# A nanobody against an archaeal riboflavin kinase

The surface this nanobody covers on riboflavin kinase from Candidatus Thermoplasmatota takes in part of a helix, the neighbouring strands and the last residue of the target sequence. It is mostly nonpolar, with a glutamate on the helix. Every structure and binding outcome here is computed rather than measured.

Target: MILEGVVVSGLGRGGHFLSIPHYRRLLSEITGFEPYPGTLNVLVGRDRALSAVLRGLRIPEAVVDGRTYGGAWLAPVEIVGNPEIPAWAILPDRSAHPDQLEIISDRNLRRALGLRDGDRILLRVKSI

Starting nanobody: QVQLVESGGGLVQAGGSLRLSCAASGITSRLVVAAWYRQDPGKQRALVARIIYDDSIKYDDSVKGRFTISRDNAKNTVHLQMNSLKPEDTAVYYCNAIELLTLEKYWGQGTQVTVSS

The two are predicted to dock like this:
Amino acid sequence: MILEGVVVSGLGRGGHFLSIPHYRRLLSEITGFEPYPGTLNVLVGRDRALSAVLRGLRIPEAVVDGRTYGGAWLAPVEIVGNPEIPAWAILPDRSAHPDQLEIISDRNLRRALGLRDGDRILLRVKSI
Amino acid sequence: QVQLVESGGGLVQAGGSLRLSCAASGITSRLVVAAWYRQDPGKQRALVARIIYDDSIKYDDSVKGRFTISRDNAKNTVHLQMNSLKPEDTAVYYCNAIELLTLEKYWGQGTQVTVSS
Repeated sequence: MILEGVVVSGLGRGGHFLSIPHYRRLLSEITGFEPYPGTLNVLVGRDRALSAVLRGLRIPEAVVDGRTYGGAWLAPVEIVGNPEIPAWAILPDRSAHPDQLEIISDRNLRRALGLRDGDRILLRVKSI
Repeated sequence: QVQLVESGGGLVQAGGSLRLSCAASGITSRLVVAAWYRQDPGKQRALVARIIYDDSIKYDDSVKGRFTISRDNAKNTVHLQMNSLKPEDTAVYYCNAIELLTLEKYWGQGTQVTVSS
């Protein structure tokens, strides 16, 4: 599956799971990289966002240190044209923007790819 | 109930080989992460080798070229082939895994590896 998306500004809330040590450690073990503490937000549309991640991993709701955290879907993606850059797409269960995917990597993707808001990006959804 | 059971440890002379095995039972999906850790007395467990969902592998630098991690998805087993063993490799070795559908992390009971000079 190939997704075309539009780079959009995050609300400063992207990568919420990356701020929680338990989930950050789990993500680093699963992805094989240390996540950069930030996401690239990509507008792809609600139906495409769901289709992209339903073949991936499910993080269920959890209680961590007495607080309840919502779950998410995750899938590995290839950045078309830059297959060496590791990336995963995240769709939180209660996202304010369910038509967007949050892309994580080992680096700042905007800087690494020279991306600005409104730029188009192609993502290939990888199988687990 | 998921269980990881290690086997294949024991006493071996320096320069020898051992093959550690870890059998996973009670899983309902495949493992997205499988790994071997070691523990020295008084220390925390340290990663020796890890294989993830796309078969990418990470080794600790001290074992590169001597140890090989592998898995058999049909048998739900994980292996560590340990060649050219040194006395410094003496430790308790633990199997570790993360299951796909639950993302639950599991540990085995450990198996002793002792390398005599």

Numbering runs sequentially along each chain, without an antibody scheme. At the outset, binder V33, I98 and K105 meet the target's helix at E29 and I30, while binder L103 bridges from I30 to the strand carrying L57 and I59. Binder R30, Y53 and L100 gather around the target's I128. Each candidate is made from the current lead, initially this design, and compared with it.

## Y53→F

In this binder, Y53→F is predicted to reduce binding sharply. The CDR2 tyrosine lies against the target's P76, W88 and I128, and with phenylalanine the binder cannot be placed reliably. Only a hydroxyl is removed, and it has no evident hydrogen-bond partner on the target, so the contacts do not explain the loss.

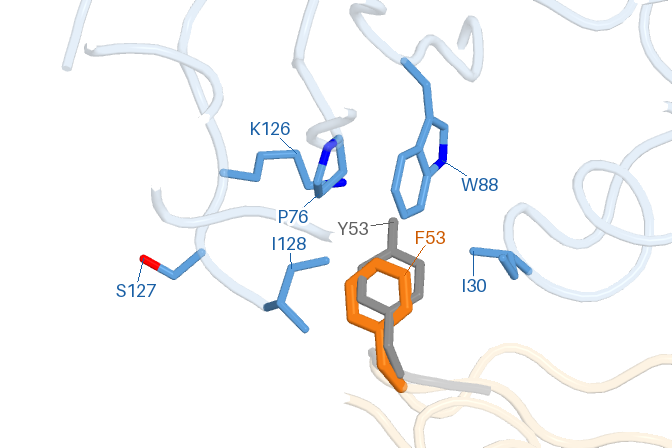
Y53→F near target P76, W88 and I128, with the old side chain in gray, the new one in orange and target residues in blue. Dashes in these pictures mark polar contacts in a single prediction; the text counts only contacts that most of the models share.

## L103→I

The L103→I variant is predicted to bind about as well as the lead. In CDR3, leucine contacts the target's I30, L57 and I59. Isoleucine keeps I30 and L57 but trades I59 for L26, and binder K105 settles closer against target E29. This nonpolar patch seems to accept either shape. Leucine stays.

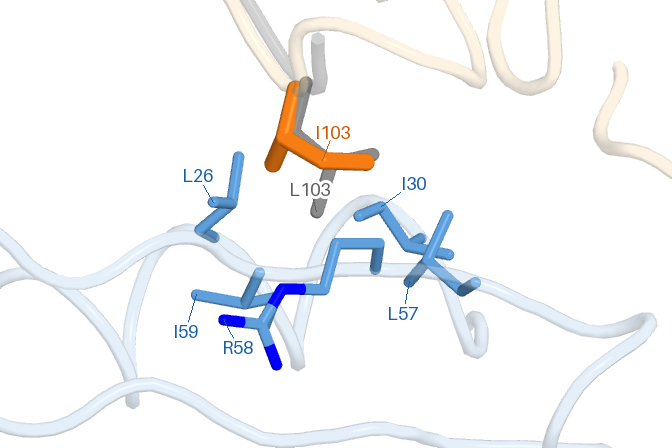
L103→I among target L26, I30, L57 and I59.

## I98→T

I98→T renders the binder far less potent in the prediction. The CDR3 isoleucine rests against the target's E29, whereas the threonine variant has no dependable binding position. Threonine keeps the branching but is shorter and more polar, so it may cover too little of the helix.

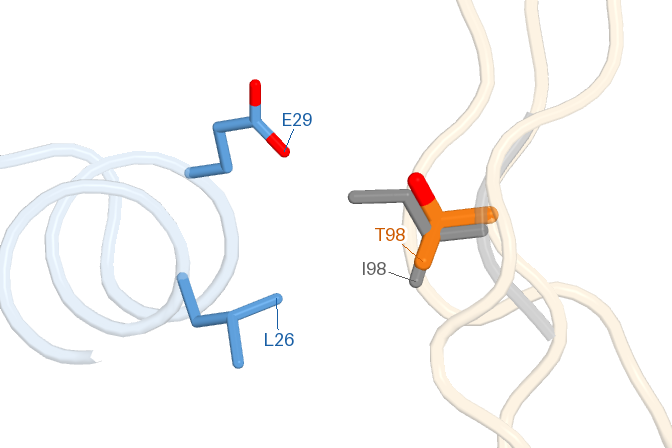
I98→T beside target L26 and E29.

## L103→E

The binder bearing L103→E is predicted to underperform the current lead by a wide margin. The leucine's contacts with target I30, L57 and I59 give way to an uncertain complex. A carboxylate among these side chains would shed water with no countercharge to compensate, which is the likely penalty.

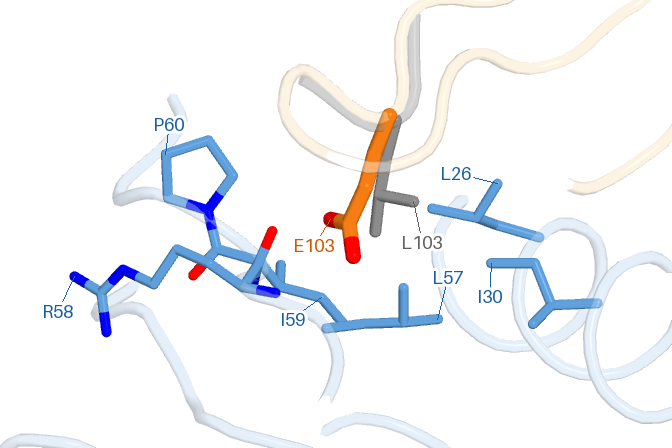
L103→E laid onto the earlier design's pose, near target I30, L57 and I59.

## I52→G

The computed outcome of I52→G is a strongly destabilized complex. This CDR2 isoleucine only grazes the target from E29 to G32, yet without it the docking becomes unreliable. Such light contact hardly accounts for the effect, and glycine may instead loosen the loop that presents binder Y53.

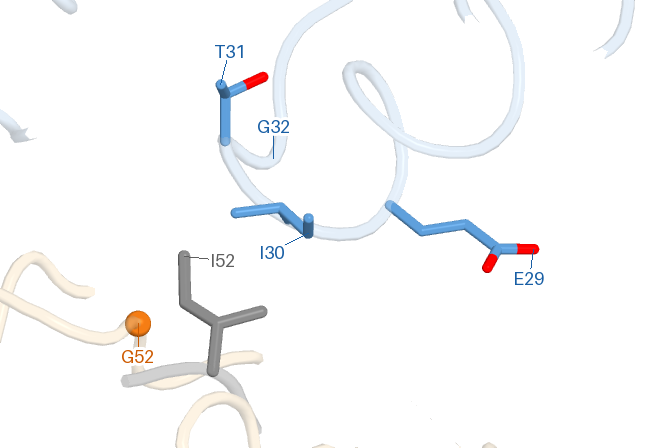
I52→G opposite target E29, I30, T31 and G32.

## Y53→I + L103→M

After Y53→I + L103→M, the binder is predicted to bind much more loosely. The pair removes the ring lying against target P76, W88 and I128, and puts a more flexible chain where leucine met I30, L57 and I59. No clear binding mode emerges. The earlier phenylalanine result makes position 53 a suspect, but the swaps cannot be separated.

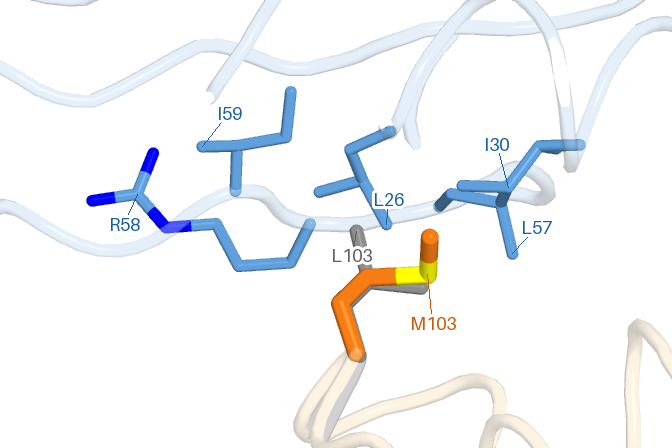
L103→M laid onto the earlier design's pose, near target I30, L57 and I59.

## V32→G + I98→Y

In this binder, V32→G + I98→Y is expected to reduce binding severely. V32 in CDR1 just brushes the target's L57, and I98 contacts E29. The variant cannot be positioned with any certainty. Glycine could slacken CDR1, or the ring could fit poorly among these neighbours, and this candidate does not tell us which.

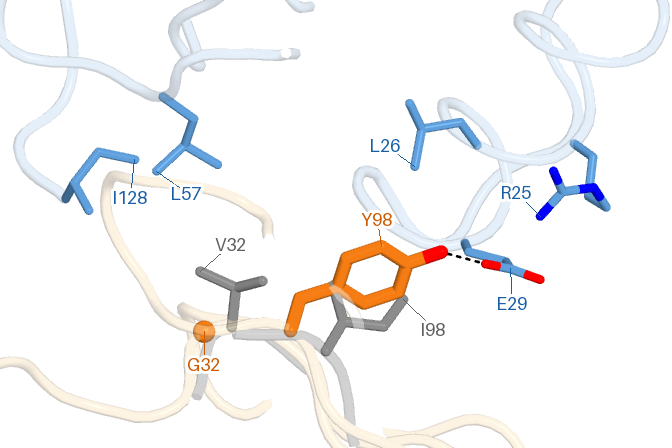
V32→G + I98→Y with target L26, E29, L57 and I128.

## R30→N + I98→G

The R30→N + I98→G variant is predicted to bind far worse. Binder R30, in CDR1, lies along target I128 and hydrogen-bonds to its backbone, while I98 covers E29. With both shortened, no convincing complex forms. Losing side-chain bulk at 98 would fit the threonine result, though the arginine may contribute too.

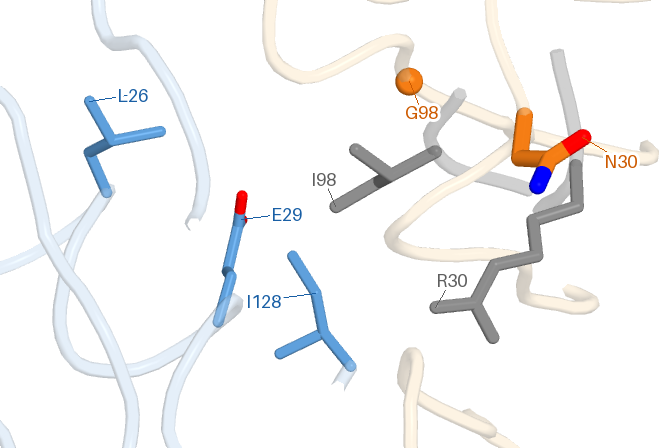
R30→N + I98→G with target L26, E29 and I128.

## L100→K

L100→K renders the binder much more potent in the prediction. The CDR3 leucine contacts target L57 and I128. Lysine preserves that packing and adds a hydrogen bond to the I128 backbone. Its methylenes apparently stand in for leucine while its amine reaches a polar partner. Because I128 ends the modelled chain, a terminal negative charge may help, though that charge would be absent if the natural protein continues.

This candidate becomes the current lead. In it, binder R30 makes only glancing contact with I128.

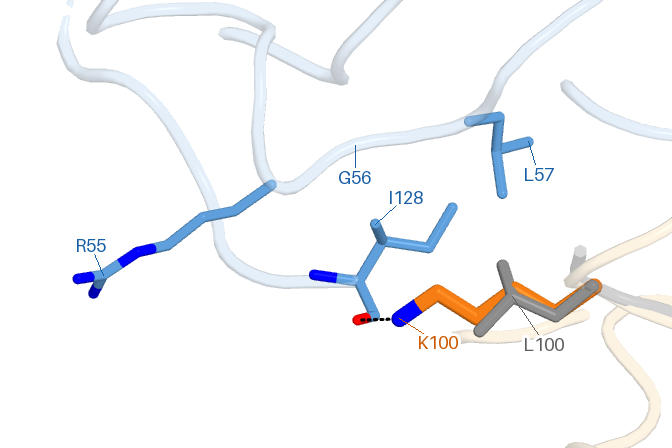
L100→K beside target L57 and I128.

## I98→F

The binder bearing I98→F is predicted to underperform the current lead. Phenylalanine keeps the contact with target E29 and extends to L26. Elsewhere, binder V32 gains contact with L57 and L103 with R58, but binder V33 loses its hold on I30. The ring may shift the binder on the helix at a cost the new contacts do not repay.

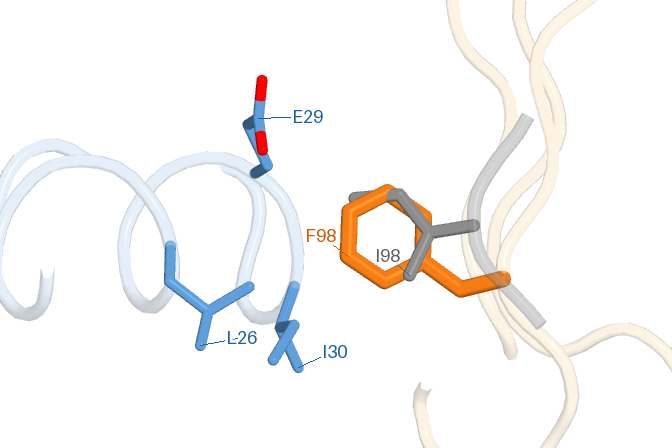
I98→F against target L26, E29 and I30.

## Y53→F with K100 in place

The modelled outcome of Y53→F on this lead is a less stable complex. This time the binder stays docked, and phenylalanine meets target P76, W88 and I128 just as tyrosine does. The contacts again offer no explanation, but the preference for the hydroxyl holds in both backgrounds.

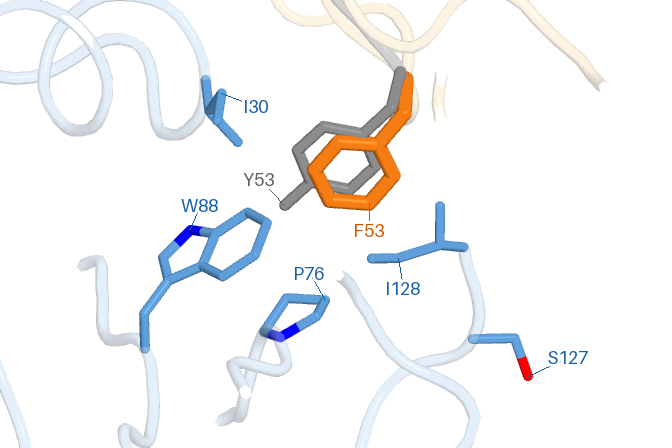
Y53→F near target P76, W88 and I128.

## I52→K + L103→S

After I52→K + L103→S, the binder is predicted to bind more loosely. Where I52 only skimmed the target, lysine lies against T31 and hydrogen-bonds to the backbone of I30 and T31. Serine at 103 keeps I59 and forms hydrogen bonds with the R58 backbone, but gives up I30 and L57.

Binder V32, I98 and K100 also pick up target L57, I30 and the R55 backbone, respectively. The added bonds may not compensate for uncovering the nonpolar patch, although neither swap is tested alone.

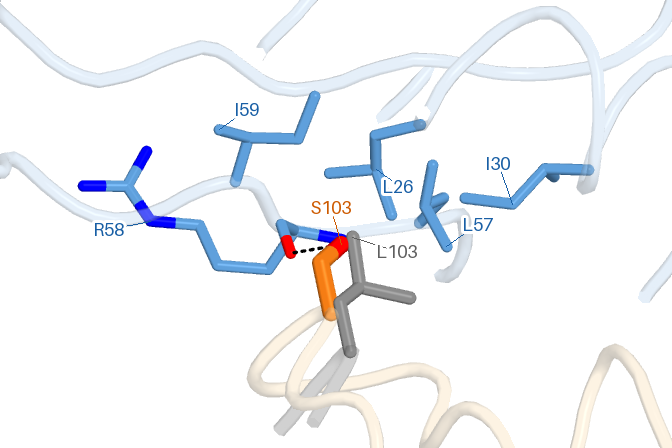
L103→S near target I30, L57, R58 and I59.

## R50→L + K105→A

In this binder, R50→L + K105→A is predicted to reduce binding drastically. R50 in CDR2 sits at the edge of target S28 and E29, and K105 in CDR3 forms a salt bridge with E29. Without them the binder's placement is uncertain. Stripping positive charge from around the glutamate is a plausible cause, though the blame cannot be divided.

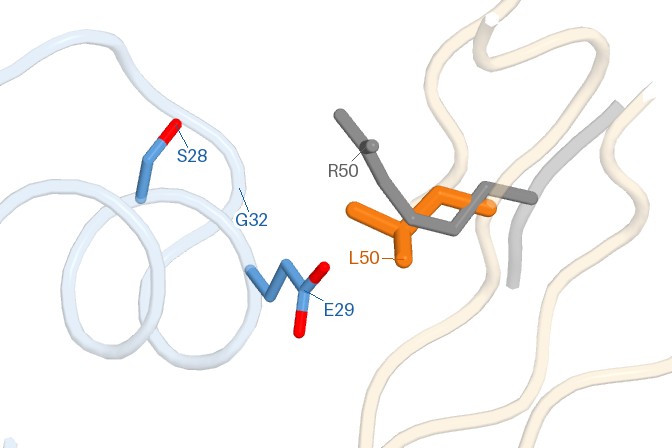
R50→L near target S28, E29 and G32.

## R30→S + Y53→F

The R30→S + Y53→F variant is predicted to bind worse. Serine loses the arginine's faint contact with target I128, while phenylalanine retains P76, W88 and I128. Y53→F alone gives a similar decline, so there is no need to invoke the serine.

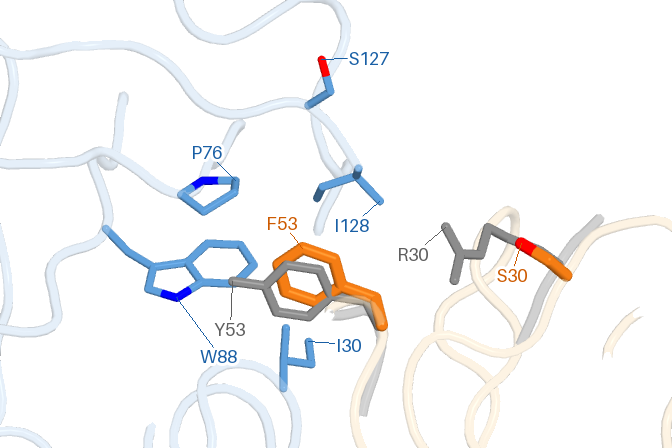
R30→S + Y53→F with target P76, W88 and I128.

## R30→G

R30→G leaves the binder's predicted potency about where it was. The arginine's marginal contact with target I128 disappears, and glycine makes no lasting contact of its own. With binder K100 bonding to the I128 backbone, this side chain appears dispensable. The lead keeps R30.

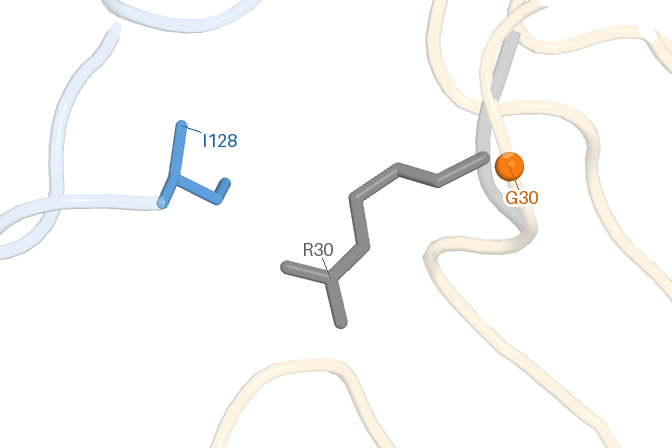
R30→G near target I128.

## L101→A

The binder bearing L101→A is predicted to outperform the current lead. Neither leucine nor alanine at this CDR3 position stays in contact with the target, so the interface does not explain the gain. The smaller side chain might help the loop present neighbouring K100 and L103. A101 joins K100 in the new lead.

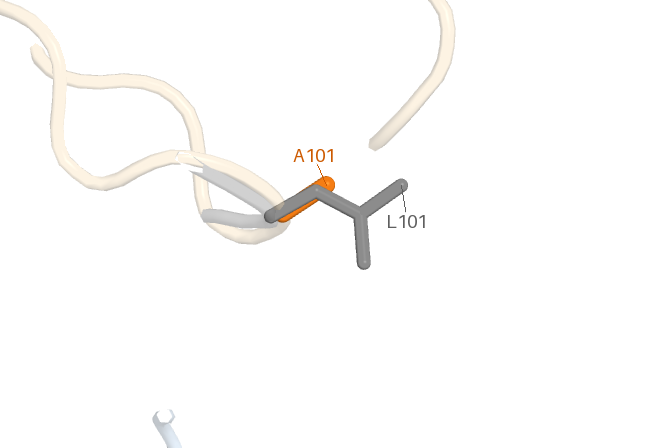
L101→A, with no target residue close enough to be drawn.

## V33→S + I98→Y

The computed outcome of V33→S + I98→Y is a more stable complex. In CDR1, serine keeps the valine's contact with target I30 and adds a hydrogen bond to the E29 backbone. Tyrosine spreads beyond the isoleucine's contact with E29 to cover L26 and I30, and also hydrogen-bonds to E29. Further out, binder V32 meets L57, I52 meets T31, and Y53 hydrogen-bonds to K126.

Tyrosine at 98 fared badly alongside V32→G on the starting design, and phenylalanine was unfavorable beside V33. The smaller serine may make room for a ring, with the tyrosine hydroxyl suiting the glutamate, but neither swap can take the credit alone. Both are carried forward.

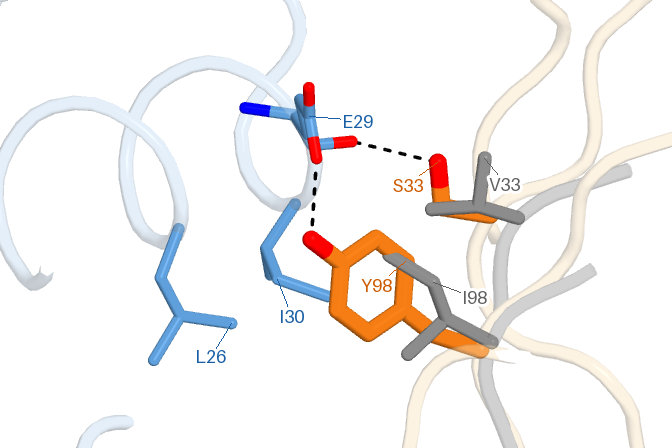
V33→S + I98→Y against target L26, E29 and I30.

## The final design

The best design carries V33→S + I98→Y + L100→K + L101→A. It is predicted to bind far better than the starting nanobody, and its interface is modelled with confidence.

Final nanobody: QVQLVESGGGLVQAGGSLRLSCAASGITSRLVSAAWYRQDPGKQRALVARIIYDDSIKYDDSVKGRFTISRDNAKNTVHLQMNSLKPEDTAVYYCNAYEKATLEKYWGQGTQVTVSS

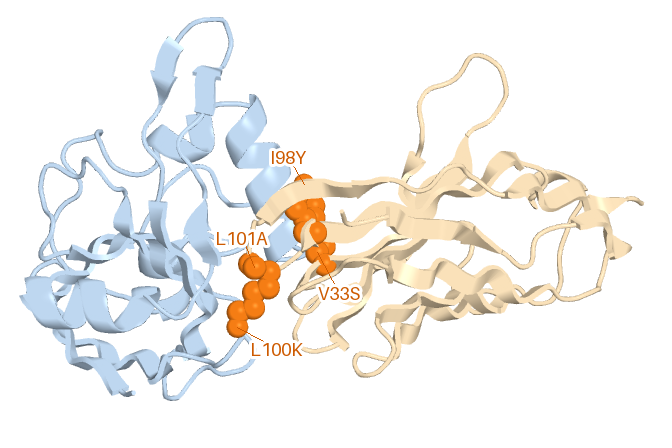
The final complex, with the target in pale blue, the binder in pale orange and the side chains that differ from the start as orange spheres.

## What this target wants from a binder

The predictions favor a polar network around the target's E29. Binder K105 supplies a salt bridge, Y98 and framework Y37 supply hydrogen bonds, S33 bonds to the backbone, and R50 lies alongside. Tyrosine at 98 is favored in combination with serine at 33 and with V32 retained.

Next to this network, the target's L26, I30, L57 and I59 are best covered by a branched nonpolar side chain at binder position 103, either leucine or isoleucine. At the target's I128, the predictions favor lysine at binder position 100, combining nonpolar packing with a backbone hydrogen bond, the clearest gain from a single swap. Position 53 prefers tyrosine against target P76, W88 and I128, and in the final model both it and binder D54 engage target K126. Off the interface, alanine is preferred to leucine at 101, and position 30 tolerates glycine once K100 is present.

The predictions argue against glutamate at 103, glycine at 52, phenylalanine at 53, threonine or phenylalanine alone at 98, and removing R50 and K105 together. They also caution against judging a swap by its new hydrogen bonds, since the K52 and S103 pair adds them and is still expected to bind more weakly.